Substitutions in an antibody Fv against Cox17

The target is the cytochrome c oxidase copper chaperone Cox17 from leotiomyceta.

Target sequence: MSWLFGSSSDKAAPAPAEPQTKPAQTDKPKPCCVCKDEKTARDDCMLFSKSDDPAKECQSMIDQYKTCMAGFGFKV

Starting Fv, numbered sequentially along each chain: VH: QVQLVQSGAEVKKPGSSVKVSCKASGGSIGNHPVHWVRQAPGQGLEWMGIIMASYGILYYNQRFKGRVTITADESTSTAYMELSSLRSEDTAVYYCARVANRRRGIYGVDVWGQGTLVTVSS VL: DIVMTQTPLSLSVTPGQPASISCRSSQSLLASSGDARLHWYLQKPGQSPQLLIYEASNRFSGVPDRFSGSGSGTDFTLKISRVEAEDVGVYYCMQLGQLPITFGQGTKLEIK

Structure prediction before any mutation:
Amino acid sequence: MSWLFGSSSDKAAPAPAEPQTKPAQTDKPKPCCVCKDEKTARDDCMLFSKSDDPAKECQSMIDQYKTCMAGFGFKV
Amino acid sequence: QVQLVQSGAEVKKPGSSVKVSCKASGGSIGNHPVHWVRQAPGQGLEWMGIIMASYGILYYNQRFKGRVTITADESTSTAYMELSSLRSEDTAVYYCARVANRRRGIYGVDVWGQGTLVTVSS
Amino acid sequence: DIVMTQTPLSLSVTPGQPASISCRSSQSLLASSGDARLHWYLQKPGQSPQLLIYEASNRFSGVPDRFSGSGSGTDFTLKISRVEAEDVGVYYCMQLGQLPITFGQGTKLEIK
């Protein structure tokens, strides 16, 4: 996943948006700031896919990111 | 055969913004990575960012520090790059490109737009 | 960022003679699949870049067989076995191993 490392321009302020699995918080973290490892894995697979159907090749990473984001209340 | 057709040349004043369009003909825009690359006169190539719009994937070169906004409109098969707070050193030809990342011989795609000259001068 | 270093930056070649251009990366460009994420482009005067070699060694469709690429890891070479007048322009290596995407400085090829 080296080519995606450190390149995102969507970075938010770090503090309470750190990725954690806590239910029932009063304020949700921003989408930019949770599930970063899962997002990086999905994006690297999709951007570097050699398949005619990148989504099929990358399905497990897409699902992992979706599941992580759903845990924070975001639909992706 | 896919072609990328860009909007025409622009002359802009410092401090303004420019928005360059890149229309895919003969294919869709959002299901492949689209790169934006610029080239100042007599200089090399500089990567600005990448979008794969159908999957919400978007990355910028940090040296532009939030001055670049890349978007896509899948209904018109068009990608856009907007550069704000223009300076004279932003004078360049701006390219959109679908860069080859597949080992399919004659089925591989590598397509660059014709380029859009943006001149920033007072 | 991965730094790409091209040598030479300028090359003047007698027609029919070979040419060789080197590109070195500051980090390995080898993907886990074993593929090198390195492309070679030619930009002819007044034109957009056009792909010559993808993944270090594969000629792109329509590229004459006098062009060849080799190397892996950090050290890559583009060779033209017999330079022709139409080969004039600037040659760039491009790495796709890591964002941001980076290019070599370019090698200007001229006919002498």

All structures and binding outcomes here are model predictions, so experiments might show something different.

Problem: The first step puts phenylalanine in place of heavy Tyr107, a CDR-H3 residue with no lasting hold on the target. What is the expected binding outcome relative to the starting design?

Solution: Likely improved, and this variant becomes the parent, the best design so far and the base for further substitutions. The binder repositions and heavy Phe107 rests against target Phe48 and Lys50, while heavy Asn101 loses a hydrogen bond to the target backbone and light Arg37 draws back from target Phe48. Removing the hydroxyl probably lets the ring settle against these nonpolar surfaces.

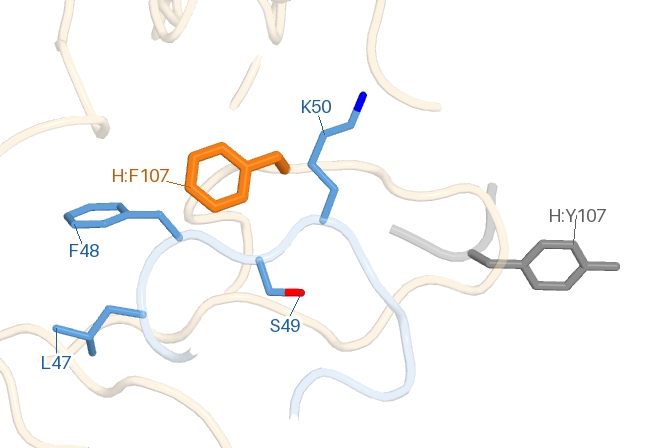
Phenylalanine (orange) in place of heavy Tyr107 (gray, overlaid on the new pose), with target Leu47, Phe48, Ser49 and Lys50 in blue. These views use one predicted model apiece and draw its polar contacts as dashes; the text follows the consensus of the predictions, so the two can differ.

Problem: Heavy Phe107 lies against target Phe48 and Lys50. What does glutamate in its place do to complex formation?

Solution: It is predicted to leave complex formation about the same, and the parent stays. Heavy Glu107 makes no stable contact, though heavy Arg103 gains a backbone hydrogen bond with target Lys50. The ring seems dispensable, perhaps because attraction between the acid and that lysine makes up for the lost packing.

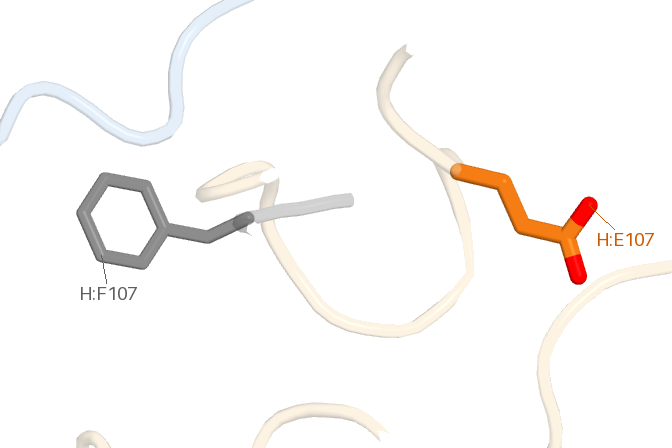
Glutamate in place of heavy Phe107, with the parent overlaid on the new pose.

Problem: Heavy Gly56, in CDR-H2, only grazes target Arg42. Is aspartate in its place positive, negative or null for affinity?

Solution: Positive, the prediction suggests, and the substitution is carried forward. Heavy Asp56 just reaches target Lys39 and Arg42. With so little direct contact, the likely benefit is a negative charge near these basic helix residues.

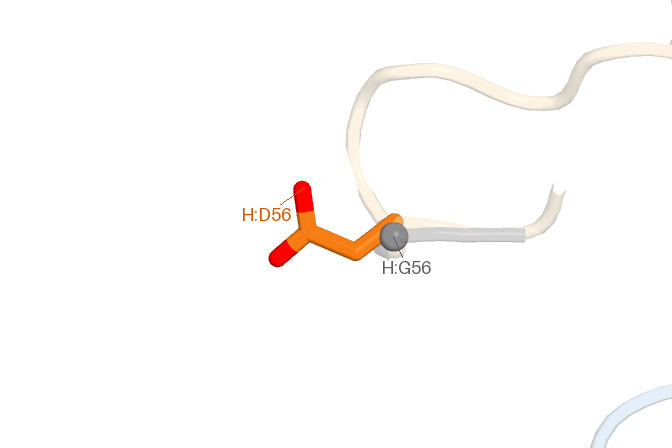
Aspartate in place of heavy Gly56.

Problem: This step puts glutamate in place of heavy Asp56, histidine in place of heavy Asn101 and tryptophan in place of light Glu55. The old residues respectively skim target Lys39 and Arg42, lean on target Asp52 and form a salt bridge with target Lys50. Does the variant outperform the parent at binding?

Solution: No, it is predicted to underperform and is dropped. In a shifted pose, heavy Glu56 keeps the same faint contacts, heavy His101 brushes target Ser49 and Asp52, and light Trp55 lies against target Lys50 without pairing its charge. The lost salt bridge is a plausible cause, but the substitutions cannot be judged separately.

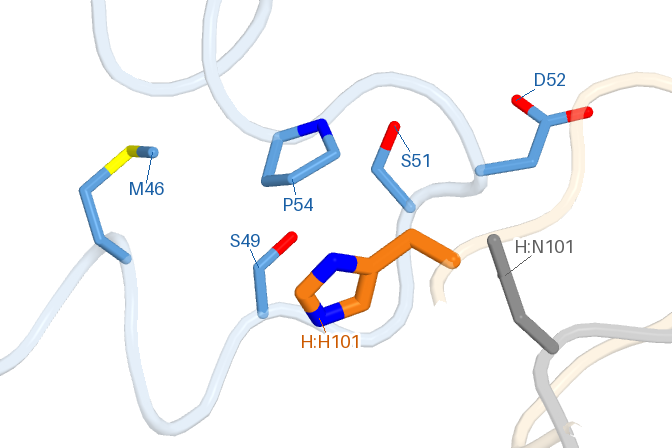
Histidine in place of heavy Asn101, with target Met46, Ser49, Ser51, Asp52 and Pro54.

Problem: Heavy Pro33 and Ile50 both sit against target Leu47. Will valine in place of heavy Pro33, together with tyrosine in place of heavy Ile50, let the binder engage more strongly?

Solution: No, much less strongly in the model, so the parent stands. Both new residues still meet target Leu47, but the binder moves and heavy Ile57 leaves that leucine. The hydrogen bonds from heavy Tyr55 to target Arg42 and from heavy Tyr59 to target Asp43 also break. The pair probably distorts a snug pocket, through added bulk, a changed loop shape or both.

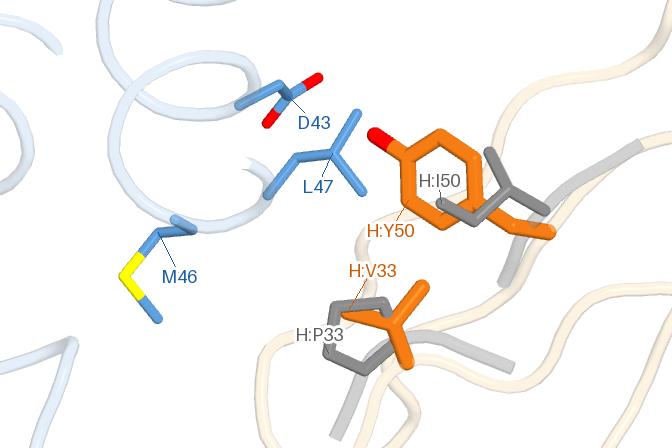
Tyrosine in place of heavy Ile50 and valine in place of heavy Pro33, with target Asp43, Met46 and Leu47.

Problem: Histidine goes in place of heavy Tyr55, and valine in place of both light Leu96 and light Leu99. The tyrosine covers target Met46 and hydrogen-bonds through its backbone to target Arg42, while the leucines contact target Phe48. What is the predicted binding consequence?

Solution: Decline. The parent is kept. The pose changes, with heavy His55 retaining the old contacts and adding target Ile62. Light Val96 hardly reaches target Phe48, and light Val99 instead makes a backbone hydrogen bond with target Trp3. Thinner cover over target Phe48 may be the cost, although the more polar ring at heavy 55 could contribute.

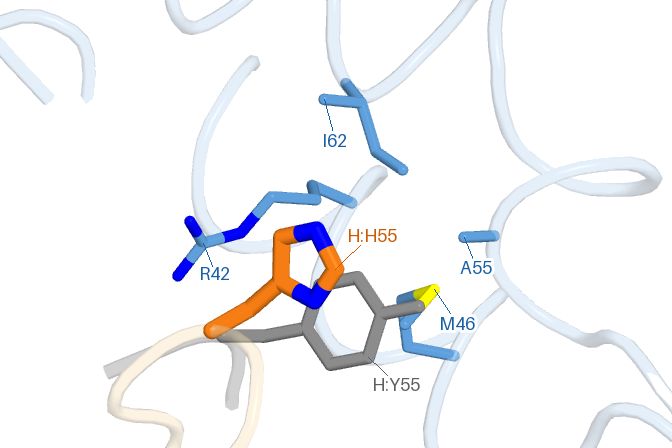
Histidine in place of heavy Tyr55, overlaid on the new pose with target Arg42, Met46, Ala55 and Ile62.

Problem: Lysine goes in place of heavy Arg104, which has no regular target partner, and aspartate in place of light Gln98, which grazes target Phe48. What binding outcome is expected relative to the parent?

Solution: Likely impaired, and neither is kept. Heavy Lys104 remains unengaged, while light Asp98 brushes target Trp3 and Leu4. As the binder shifts, target Phe48 loses light Leu99 and gains light Arg37. That exchange may be unfavourable, but the contacts point to neither substitution in particular.

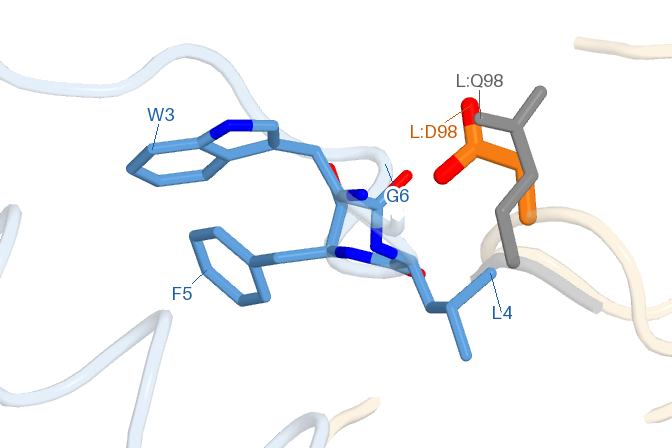
Aspartate in place of light Gln98, overlaid on the new pose with target Trp3, Leu4, Phe5 and Gly6.

Problem: This step puts tyrosine back in place of heavy Phe107, whose ring meets target Phe48 and Lys50. What happens to complex formation?

Solution: It is predicted to be disfavoured, so phenylalanine stays. The tyrosine fails to hold the target, and new hydrogen bonds from heavy Asn101 and Arg102 to the target backbone do not compensate. This agrees with the first step and suggests that the hydroxyl keeps the ring from seating.

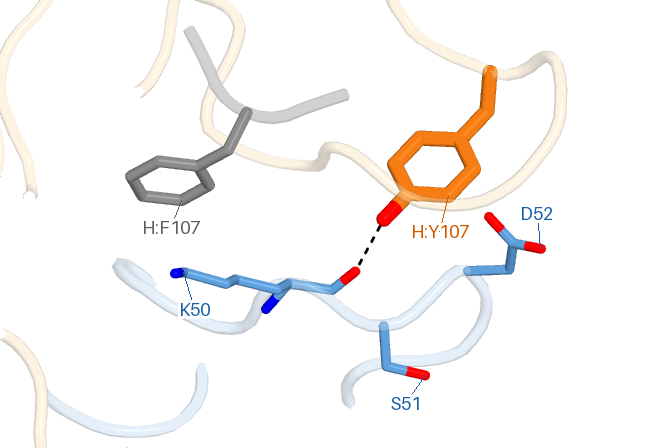
Tyrosine in place of heavy Phe107, overlaid on the new pose with target Lys50, Ser51 and Asp52.

Problem: Lysine goes in place of heavy Pro33, tyrosine in place of heavy Asn101 and valine in place of light Arg37. The old residues touch target Leu47, Asp52 and, faintly, Phe48, respectively. Is the set positive, negative or null for affinity?

Solution: Negative, by prediction, and it is set aside. In an altered pose, heavy Lys33 hydrogen-bonds to the backbone of target Met46, Leu47 and Ser49, and heavy Tyr101 pairs backbones with target Lys50. Light Val37 is out of contact, and heavy Phe107 leaves target Lys50. The new polar bonds may not repay the lost packing and the cost of bringing a charge beside target Leu47, though no substitution is tested alone.

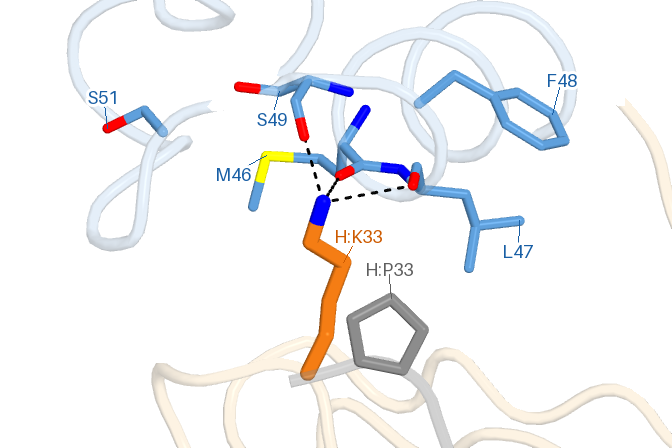
Lysine in place of heavy Pro33, with target Met46, Leu47, Phe48, Ser49 and Ser51.

Problem: Heavy Ile57 spans target Asp43, Met46 and Leu47 on the helix. Does a variant with valine in its place outperform the parent at binding?

Solution: No, it is predicted to underperform by a wide margin, and isoleucine stays. Heavy Val57 keeps target Asp43 and Leu47 but no longer reaches Met46, and added contacts from heavy Arg102 bring no rescue. Isoleucine's extra carbon probably completes a close nonpolar fit against the methionine.

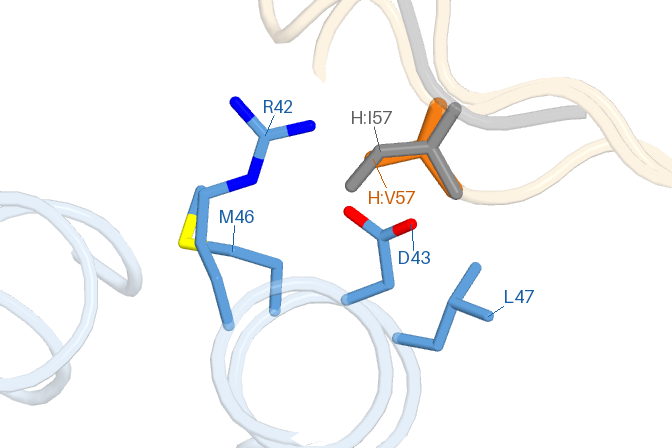
Valine in place of heavy Ile57, with target Arg42, Asp43, Met46 and Leu47.

Problem: Heavy Met52 rests on target Met46. Will aspartate in its place let the binder engage more strongly?

Solution: No, far less strongly as modelled, and the parent is unchanged. Heavy Asp52 finds no stable partner and the binder shifts. A short, charged side chain is costly to strip of water and probably cannot cover this hydrophobic patch.

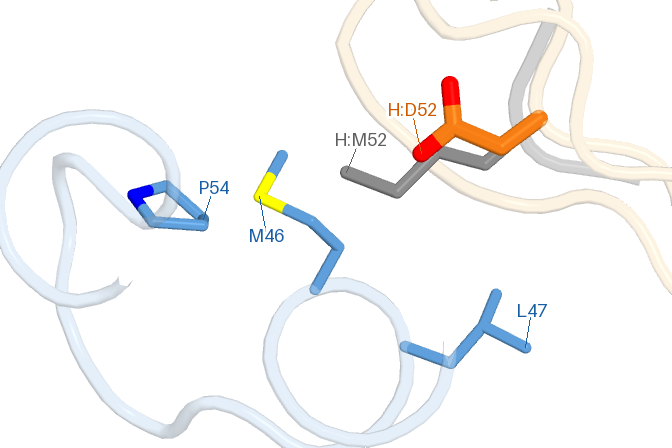
Aspartate in place of heavy Met52, with target Met46, Leu47 and Pro54.

Problem: Isoleucine goes in place of heavy Met52, which contacts target Met46, and arginine in place of heavy Val99, which has no consistent contact. Which verdict describes the predicted binding consequence?

Solution: Improvement. Both substitutions enter the parent. Heavy Ile52 covers target Met46 and Leu47, although heavy Pro33 lets go of the leucine. Heavy Arg99 lies along target Lys50 and hydrogen-bonds to the backbone of target Lys50 and Ser51. Broader hydrophobic cover and a new hold on the loop could each help, and their shares are unknown.

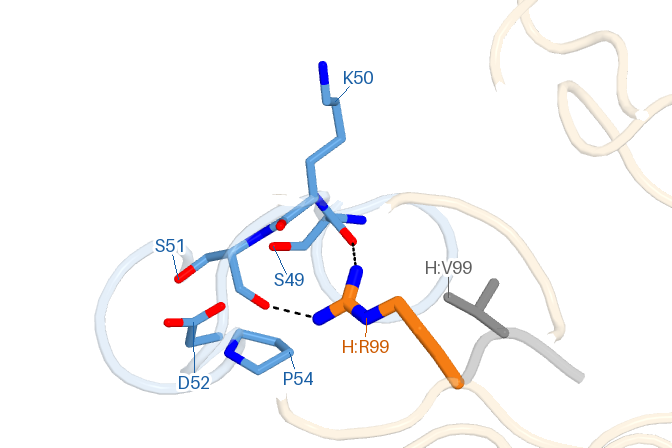
Arginine in place of heavy Val99, with target Ser49, Lys50, Ser51, Asp52 and Pro54.

Problem: Light Gly97, in CDR-L3, is at the fringe of target Phe48. What binding outcome is expected with leucine in its place?

Solution: Likely comparable to the parent, which keeps its glycine. Light Leu97 makes the same marginal contact, so the added side chain apparently buries little more of the target.

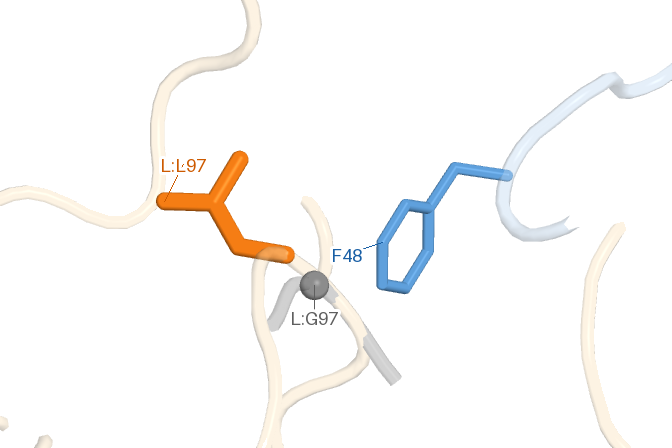
Leucine in place of light Gly97, with target Phe48.

Problem: This step puts phenylalanine in place of heavy Tyr55 and aspartate in place of both heavy Arg104 and heavy Phe107. Heavy Tyr55 meets target Met46, Ala55 and Ile62 and bonds through its backbone to target Arg42. Heavy Arg104 is unengaged, and heavy Phe107 lies over target Phe48, Ser49 and Lys50. How does complex formation respond?

Solution: It is predicted to be favoured, and this variant becomes the parent. Heavy Phe55 preserves the tyrosine's contacts, heavy Asp104 stays free, and heavy Asp107 touches only target Lys50. Heavy Arg103 gains a salt bridge with target Asp52, and heavy Pro33 returns to target Leu47. A less polar ring and a less positive CDR-H3 near target Lys50 may both help, but the gain belongs to the set.

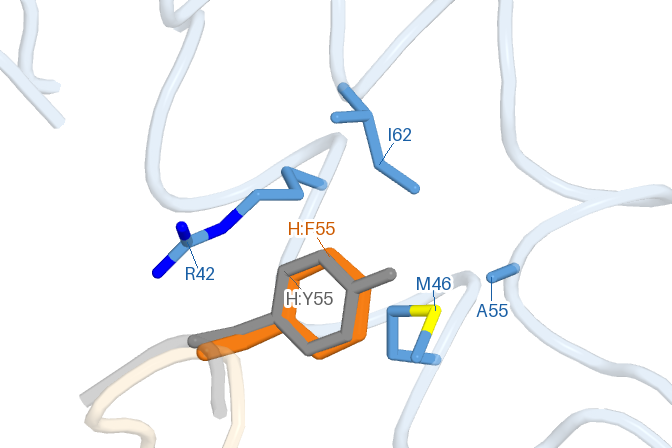
Phenylalanine in place of heavy Tyr55, with target Arg42, Met46, Ala55 and Ile62.

Problem: Heavy Arg103 lies against target Asp52 and forms a salt bridge with it. Is glycine in its place positive, negative or null for affinity?

Solution: Null is the expectation, and arginine stays. The backbone of heavy Gly103 hydrogen-bonds to target Asp52, and heavy Asn101 takes over from heavy His32 in packing against that residue. Either these contacts compensate or the salt bridge contributes little.

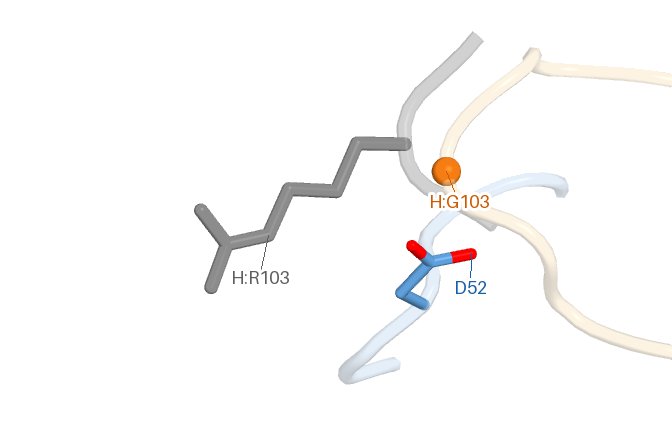
Glycine in place of heavy Arg103, with target Asp52.

Problem: Histidine goes in place of heavy Arg99, which holds the backbone of target Lys50 and Ser51. With it come glutamate in place of the unengaged heavy Ile106 and leucine in place of light Gly97, which skims target Phe48. Does this variant outperform the parent at binding?

Solution: No, they are predicted to perform alike, and the parent remains. Heavy His99 loses hold of the loop, heavy Glu106 brushes target Lys50, and light Leu97 still only skims target Phe48. The salt bridge of heavy Arg103 goes, but heavy Arg102 meets target Asp52 and light Leu96 meets target Phe48. Gains and losses may simply cancel.

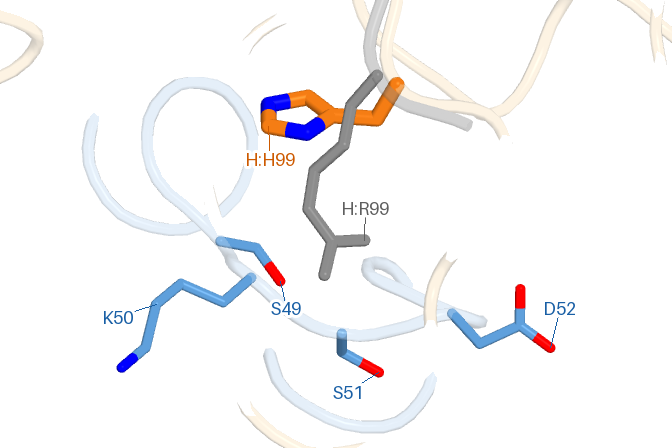
Histidine in place of heavy Arg99, with target Ser49, Lys50, Ser51 and Asp52.

Problem: Heavy Arg99 runs beside target Lys50 and bonds to the backbone there and at target Ser51. Will lysine in its place let the binder engage more strongly?

Solution: No, about as strongly in the model, so arginine is retained. Heavy Lys99 keeps the packing, gives up the backbone bonds and takes over the salt bridge to target Asp52 from heavy Arg103. Neighbouring CDR-H3 residues add hydrogen bonds to target Ser51 and Asp52, suggesting that this loop accepts several polar arrangements.

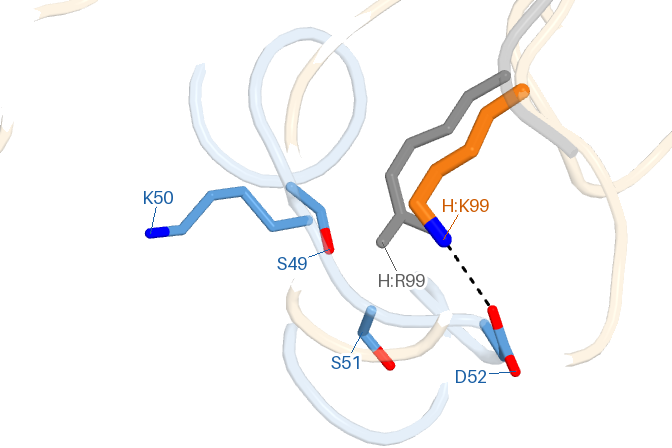
Lysine in place of heavy Arg99, with target Ser49, Lys50, Ser51 and Asp52.

The best design overall comes from the fourteenth step and is predicted to bind far better than the start. It differs by heavy Ile52, Phe55, Asp56, Arg99, Asp104 and Asp107, with the light chain unchanged.

Its sequence: VH: QVQLVQSGAEVKKPGSSVKVSCKASGGSIGNHPVHWVRQAPGQGLEWMGIIIASFDILYYNQRFKGRVTITADESTSTAYMELSSLRSEDTAVYYCARRANRRDGIDGVDVWGQGTLVTVSS VL: DIVMTQTPLSLSVTPGQPASISCRSSQSLLASSGDARLHWYLQKPGQSPQLLIYEASNRFSGVPDRFSGSGSGTDFTLKISRVEAEDVGVYYCMQLGQLPITFGQGTKLEIK

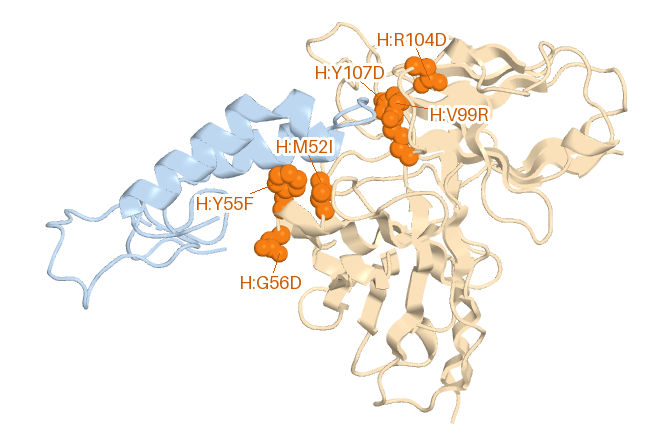
The final complex, with the target pale blue, the binder pale orange and the side chains that differ from the start as orange spheres.

The predictions favour, above all, a close hydrophobic fit around target Met46 and Leu47. Heavy Pro33, Ile50, Ile52 and Ile57 supply it, with an aromatic ring at heavy 55 and with heavy Tyr59, which also hydrogen-bonds to target Asp43. Light Leu99 covers the neighbouring target Phe48.

Around that core, they favour complementary charge: aspartate at heavy 56 near target Lys39 and Arg42, and light Asp35 and Glu55 paired with target Lys50. Heavy 107 does better with phenylalanine or an acid than with tyrosine. Heavy 99 and 103 reach the target loop from Lys50 to Asp52 as arginines, but tolerate alternatives.

The clearest things to avoid are shortening heavy Ile57, placing an acid at heavy 52, and combining valine at heavy 33 with tyrosine at heavy 50. Trimming light Leu96 and Leu99 or removing the charge of light Glu55 also looks unfavourable, though that evidence comes only from combined substitutions.